The target was a TfoX N-terminal domain-containing protein from Saprospirales.

Target sequence: MAFSPDYLEFVLEQLEGFGPITHKKMFGGVGFYKDGLMFGGLMNGILHFKVDDQTRPEFIRRGMEPFAHGKTPKKLPTYYQVPVEIIEDRDELTAWAEKAYAAALTGKKK

Starting nanobody, numbered sequentially along the chain: DVQLVESGGGLVQPGGSLRLSCAASESISSIAVLAWYRQGPGEQRELVAVITRRGYTKYADSVKGRFTISRDNAKNMVYLLMSNLRPEDTAVYYCNRFDGEPWGQGTQVTVSS

Folding the sequences together gives this model.
């Protein structure tokens, strides 16, 4: 599986309004982190964001596919593809990234 | 490095209300997510509510419908309005941008039976 370095650069530029983030190569992709907490990444070359029960319906309504490796266990997917129209709009992408970060915070069983 | 100072706790009867305040030492307008946590006697600290810079909120199931988080970026304040309080809401409440660094002293809320 591959991702385009040019696409990674584009996504990082589109996320500038979200504030400082870091990224790390992962198995077959790139993880995106804020304050050490993963909120999304490039998975199969496509931008995905973390979701929770409040945000997942919007992704589904827009027809976005979850990240899954074949048949997964019975848990609901927690990463979904980000719609292209959101990625292309920096203000919208920032709002969605903030919600993804909030989902990551609440998804930790602390 | 922002310091967050909690206030507004106190003793309240079941069914009562309190408004907690969190004053920041620096601008919070760039902080993507702010949160309230609480720690009851002998318990681990738990996330109660979060609010994003643009006002998206999420609540723990145990407080949903009773608590309201808000932020005032201009005043560098975060608030937690607590309604219909129950004895199990008794805890020290903390405001923070992310778990782990550094926690303030918190503000004690005691709901007496």
């Amino acid at each position: 599986m591959a991702f385009s370095p040019d696409y990674l650069e584009f996504v990082l530029e589109q996320l500038e309004g979200f504030g400082p983030i870091t990224h790390k190569k992962m198995f077959g992709g790139v993880g995106f982190y804020k304050d050490g907490l993963m909120f999304g990444g490039l998975m199969n070359g496509i931008l995905h964001f973390k979701v929770d029960d409040q945000t997942r319906p919007e992704f589904i309504r827009r027809g976005m596919e979850p990240f899954a490796h074949g048949k997964t266990p019975k848990k609901l997917p927690t990463y979904y593809q980000v719609p292209v129209e959101i990625i292309e709009d920096r203000d919208e992408l920032t709002a969605w990234a903030e919600k993804a970060y909030a989902a990551a915070l609440t998804g930790k069983k602390k | 490095d922002v310091q967050l100072v909690e206030s507004g706790g106190g003793l309240v009867q079941p069914g009562g209300s309190l408004r907690l305040s969190c004053a920041a030492s620096e601008s919070i307008s760039s902080i993507a997510v702010l949160a309230w946590y609480r720690q009851g006697p002998g318990e681990q600290r738990e996330l109660v509510a979060v609010i994003t810079r643009r006002g998206y909120t999420k609540y723990a199931d145990s407080v949903k419908g009773r608590f309201t988080i808000s932020r005032d970026n201009a005043k560098n304040m975060v608030y937690l309005l607590m309604s219909n309080l129950r004895p199990e809401d008794t805890a020290v409440y903390y405001c923070n941008r992310f778990d782990g660094e550094p926690w303030g002293q918190g503000t004690q809320v005691t709901v007496s039976s």

All structures and binding outcomes described here were computational predictions, and none was measured.

The first candidate, A32P+R54Y+G100K, was predicted to weaken binding greatly. In the starting template, A32 of CDR1 rested against target Y101, R54 of CDR2 formed a salt bridge with target E98, and G100 of CDR3 had no steady partner. The candidate could not be placed reliably, so no single mutation could be blamed.

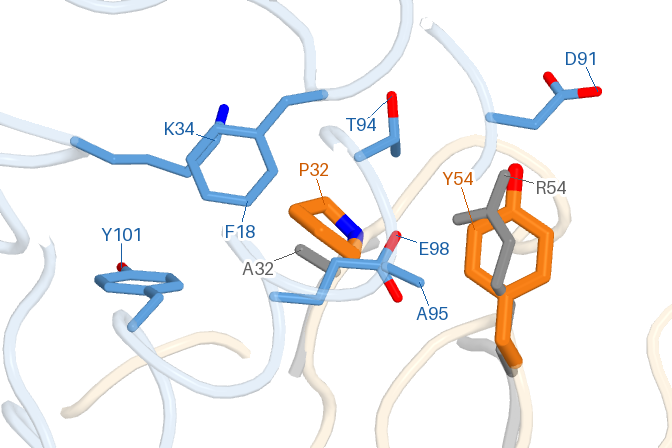
R54Y and A32P near target E98 and Y101, with old side chains gray, new ones orange and target residues blue. Only one of the repeated predictions is pictured each time, with dashes for its possible hydrogen bonds; only those that persist from model to model count as bonds in the text.

R53Q+T57Y, both in CDR2, ranked far worse. R53 had paired with target E98 and hydrogen-bonded to the backbone of target G17, while T57 made a backbone hydrogen bond with target Q54. Glutamine removed the charge and tyrosine added bulk, but no dependable pose emerged to show which mattered.

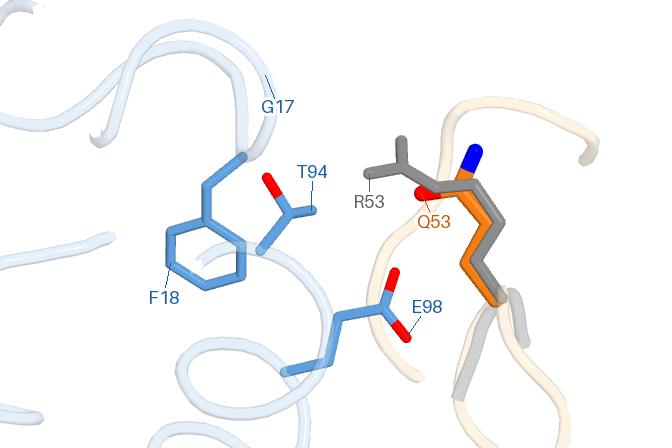
R53Q beside target G17, F18 and E98.

With R54K+Y56D+F98G, the modelled interface deteriorated severely. Y56 of CDR2 had hydrogen-bonded to target Q54 and lain against T55 and K99, while F98 of CDR3 covered target L37 and L105. Lysine conserved the charge at 54, so losing both aromatic rings was a plausible cause, though the pose was uncertain.

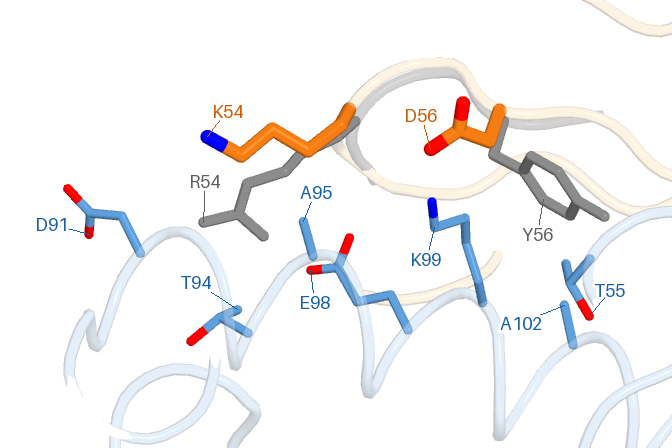
Y56D and R54K near target T55, E98 and K99.

V33R+R54V was expected to reduce affinity sharply and gave no credible complex. V33 of CDR1 had occupied a largely nonpolar helical patch formed by target Y101, A102 and L105, probably a poor home for a long, charged arginine. Valine at 54 also gave up the salt bridge.

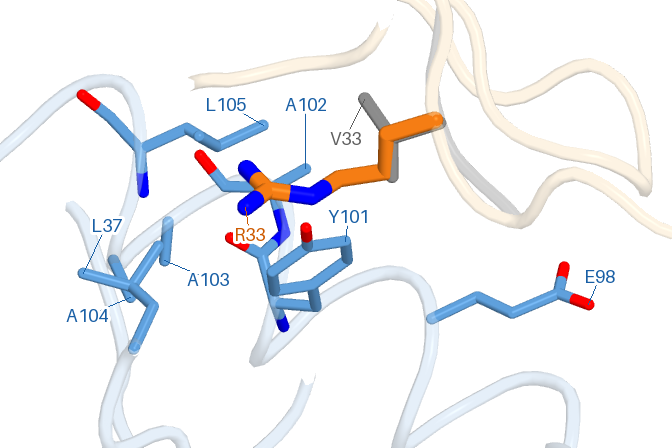
V33R laid onto the template's pose, near target Y101, A102 and L105.

A32S+Y59F+R97K was predicted to be harmless, but brought no gain and was not kept. S32 traded target Y101 for F18 and E98, hydrogen-bonding to the F18 backbone, while binder K58 lost its hydrogen bond to target T106. Y59 in CDR2 and R97 in CDR3 had only grazed the target, and their replacements made no steady contact.

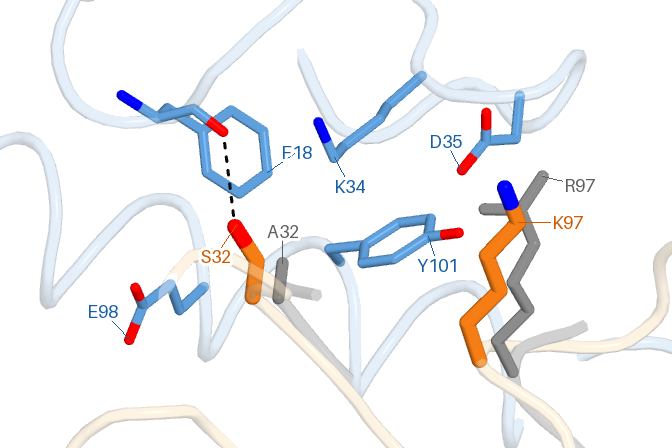
A32S and R97K near target F18, D35 and Y101.

V33G+F98L ranked far below the template, with no reliable placement. Both original side chains had touched target L105, and shrinking them together may have left that hydrophobic surface poorly covered.

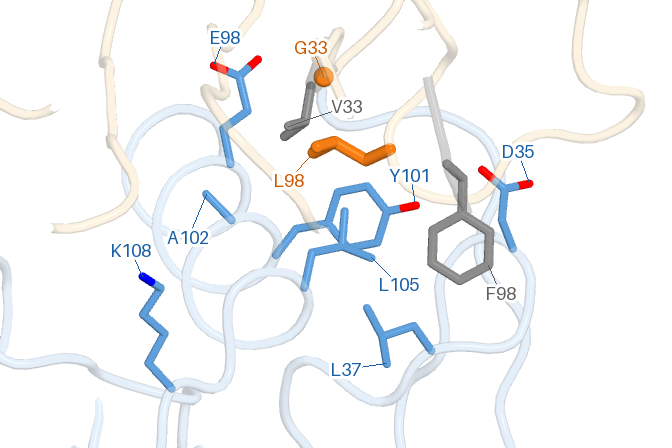
F98L and V33G near target L37, Y101 and L105.

Y56E+K58I+R97Y was predicted to be very harmful, and its pose was unresolved. K58 of CDR2 had formed a salt bridge with target D52 and a hydrogen bond with T106, neither of which an isoleucine side chain can make. Glutamate also replaced the ring at 56 with a negative charge.

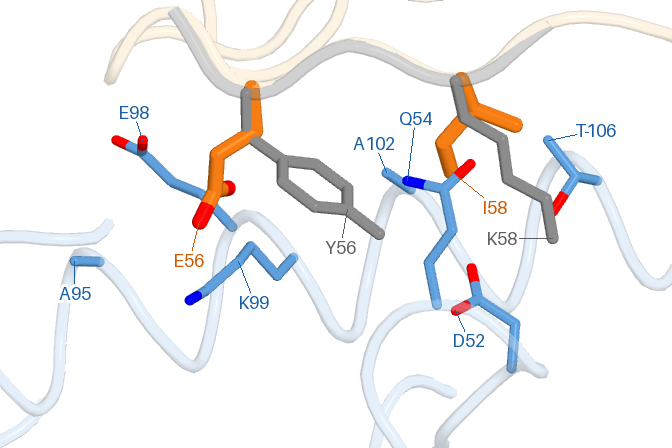
Y56E and K58I laid onto the template's pose, near target D52, Q54 and T106.

R54F+Y56F+K58R was likewise expected to weaken binding greatly. It removed the charge facing target E98 and the hydroxyl near target Q54, and enlarged the cation beside target D52. Without a trustworthy complex, these effects could not be separated.

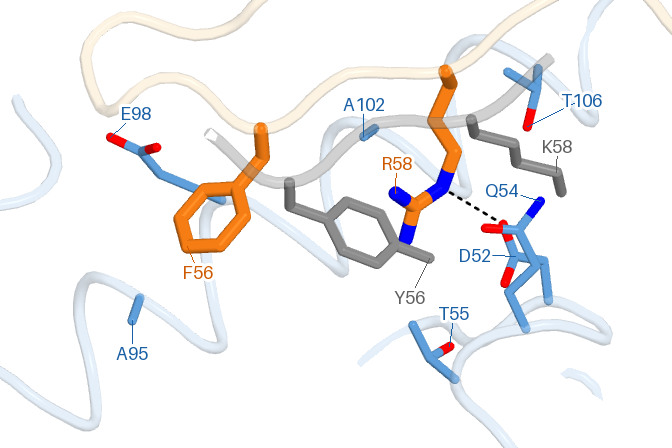
K58R and Y56F near target D52, Q54 and T106.

R53S+D99P was predicted to strengthen binding and became the template. S53 replaced the arginine's salt bridge to target E98 with a hydrogen bond. In CDR3, P99 gave up a salt bridge to target K110 and settled against L105. A short polar contact and a rigid nonpolar one may have suited the helix better than two exposed ion pairs, although neither mutation was tested alone.

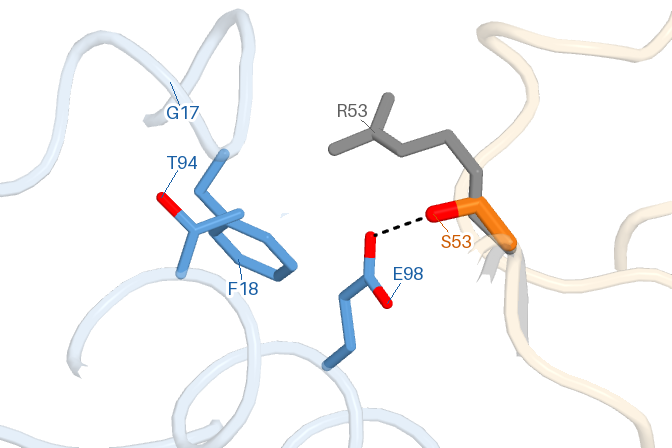
R53S beside target G17, F18 and E98.

R54H+T57R+P99Q ranked worse than this new template. H54 hydrogen-bonded to target E98 in place of the salt bridge, R57 kept the backbone bond to target Q54, and Q99 left target L105 for D35. Losing the proline may have been costly, but binder F98 gained contacts with target Y101 and L105, so the contacts gave no clear explanation.

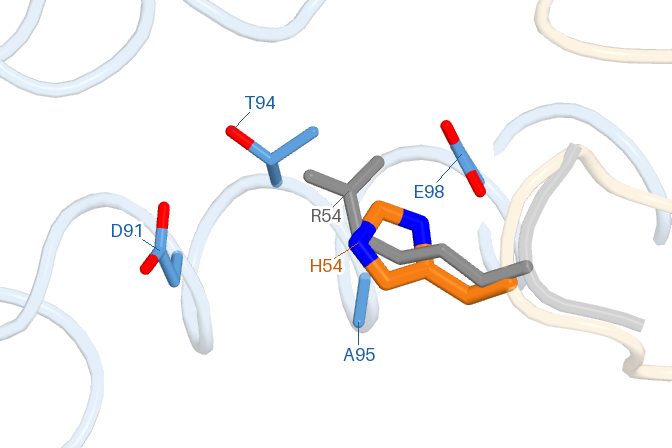
R54H beside target T94, A95 and E98.

R54Y+F98S+G100K was expected to enhance affinity and was adopted as the template. Y54 lay along target T94, A95 and E98 and hydrogen-bonded to the backbone of D91, while binder S53 gained a backbone hydrogen bond with target E98. F98 had by then shifted to target D35, a contact that serine preserved. The new K100 hydrogen-bonded to the D35 backbone, placing a positive charge by an acidic loop. R54Y and G100K had both appeared in the first candidate, suggesting that A32P or the different background accounted for that result.

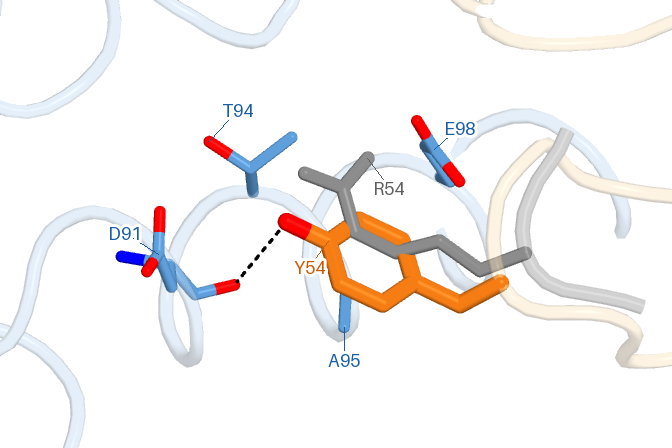
R54Y beside target D91, T94, A95 and E98.

A32R+Y56Q+P99A caused the modelled interface to deteriorate drastically, leaving no convincing pose. A32 now sat against target F18 and E98, where arginine may not have fitted. The ring at 56 and the proline against target L105 were lost as well.

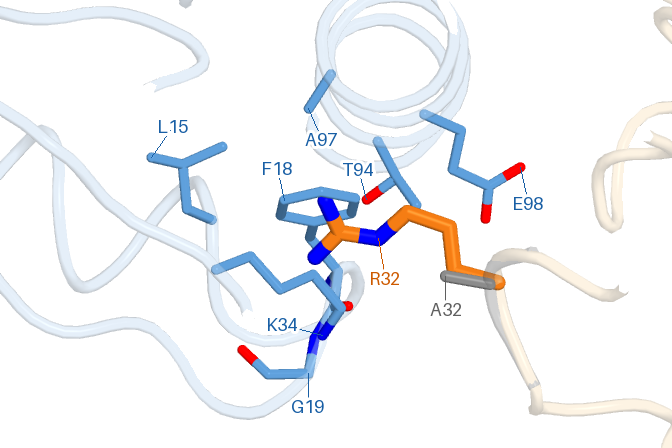
A32R laid onto the template's pose, near target F18 and E98.

Y56I+T57I+P99E ranked far worse and could not be positioned with confidence. Isoleucine at 56 could not reproduce the tyrosine's hydrogen bond to target Q54, and glutamate put a charge where proline had met the nonpolar target L105.

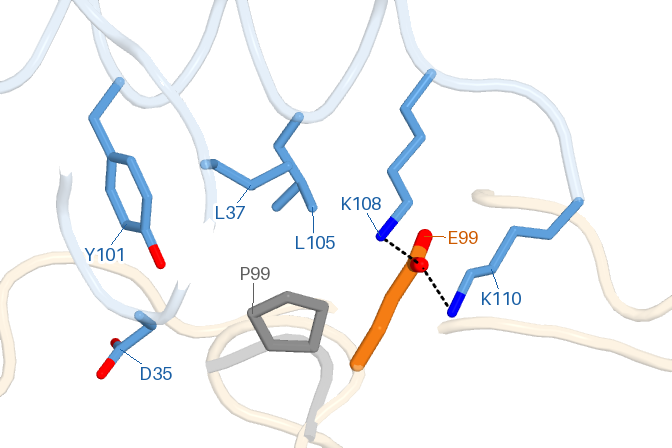
P99E near target D35, L105 and K110.

A32S+Y54E+Y56D was predicted to be severely harmful. The pose was undetermined, but two tyrosines had become acids, and the one at 54 would probably have been repelled by target D91 and E98. A32S had been tolerated earlier and was the less likely cause.

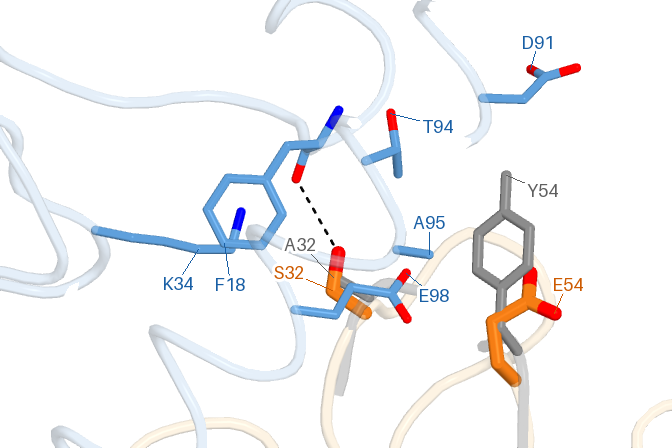
A32S and Y54E near target F18, D91 and E98.

V50L+Y54N left predicted binding essentially unchanged, and the template was retained. N54 exchanged the tyrosine's contacts for a hydrogen bond to target E98, while L50 in CDR2 reached target A102. Binder V33 gained contact with target L105 as framework L47 lost it. A ring at 54 thus seemed dispensable, at least alongside L50.

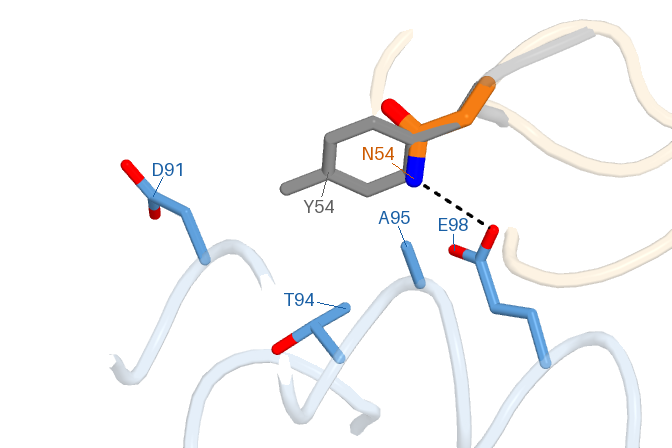
Y54N beside target D91, A95 and E98.

A32M+Y56L was expected to reduce affinity greatly, and no well-defined complex was obtained. Methionine may have crowded target F18 and E98, while leucine offered neither the flat ring nor the hydroxyl that Y56 had presented around target Q54.

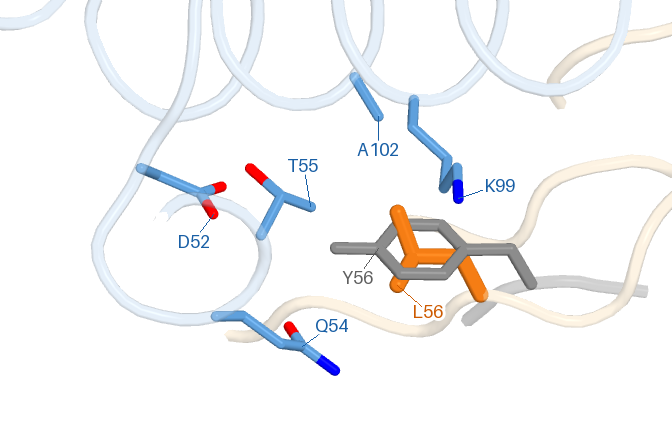
Y56L near target Q54, T55 and K99.

A32S+Y56F+K58Y ranked far worse. F56 still lay against target Q54, T55 and K99 but lacked the hydrogen bond. Y58 touched target T106 without bonding to it or pairing with D52, and S32 kept only target E98. The persistence of much of the packing suggested that the lost polar bonds mattered.

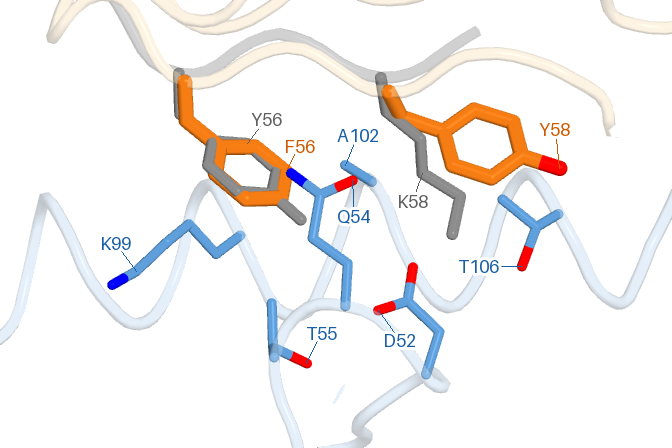
Y56F and K58Y near target D52, Q54 and T106.

S53D+R97K was predicted to weaken binding substantially. D53 lost the serine's hydrogen bonds and brought a negative charge close to target E98, and binder K58 lost its bond to target T106. Since the peripheral R97K had been tolerated before, repulsion at 53 was the likelier cause.

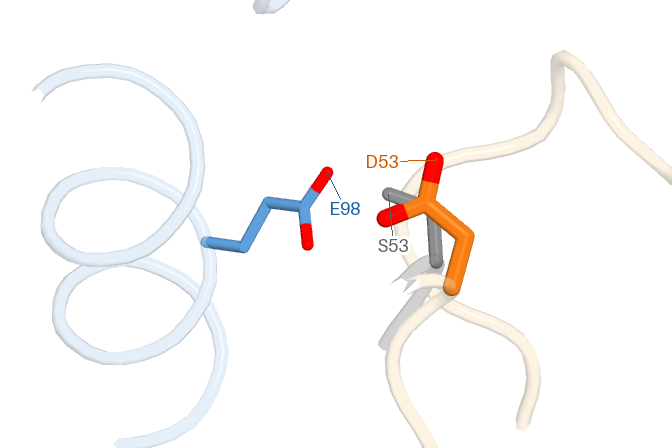
S53D beside target E98.

With S53R+S98F+K100G, three reversions to the starting residues, the modelled interface deteriorated sharply. R53 regained its salt bridge to target E98 at the expense of the serine's hydrogen bonds, F98 remained against target D35, and G100 lost hold of that residue. Y54 and P99 were evidently insufficient without some or all of S53, S98 and K100.

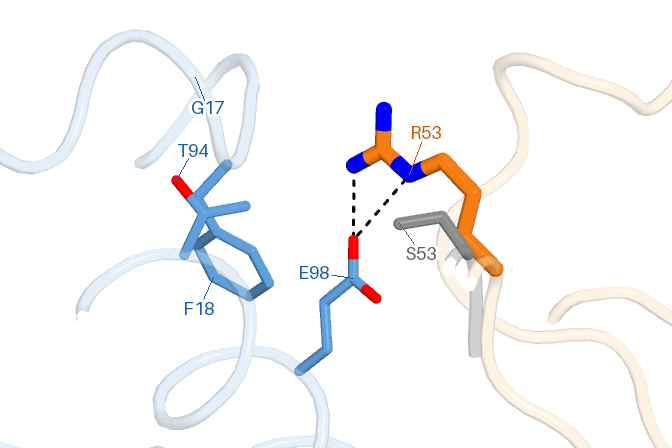
S53R beside target G17, F18 and E98.

The best design therefore carried R53S+R54Y+F98S+D99P+G100K. It ranked far better than the start and had a confidently predicted interface.

Final sequence: DVQLVESGGGLVQPGGSLRLSCAASESISSIAVLAWYRQGPGEQRELVAVITSYGYTKYADSVKGRFTISRDNAKNMVYLLMSNLRPEDTAVYYCNRSPKEPWGQGTQVTVSS

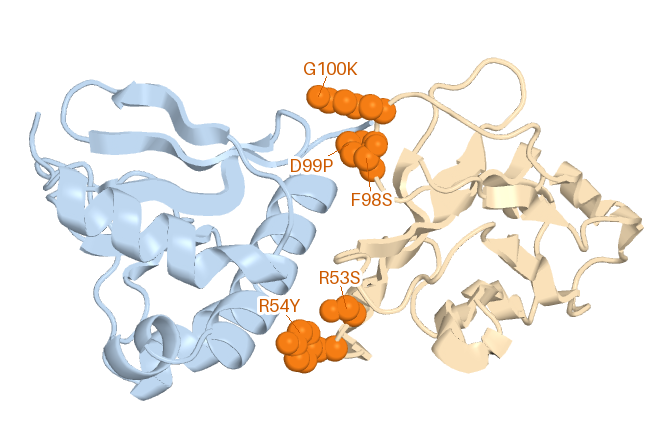
The final complex, with the target pale blue, the binder pale orange and the mutated side chains as orange spheres.

Overall, the predictions favored a binder anchored through CDR2, with tyrosine at 56 against target Q54, T55 and K99, and lysine at 58 bonding to target D52 and T106. Every candidate that replaced either ranked far worse, though always with other mutations present. Near target E98, they favored a small hydrogen-bonding serine at 53 and a neutral partner at 54, either tyrosine or, alongside L50, asparagine.

Elsewhere, the preferred designs kept a small residue at 32 beside target F18, valine at 33 against target Y101, and framework L47 and P99 over target L105, with S98 and K100 meeting target D35. The predictions argued against acids at 53, 54 or 56, bulk at 32, and charge against the nonpolar patch around target L105. Salt bridges were not valuable in themselves, since the best design had shed those to target E98 and K110 and kept only the one to D52.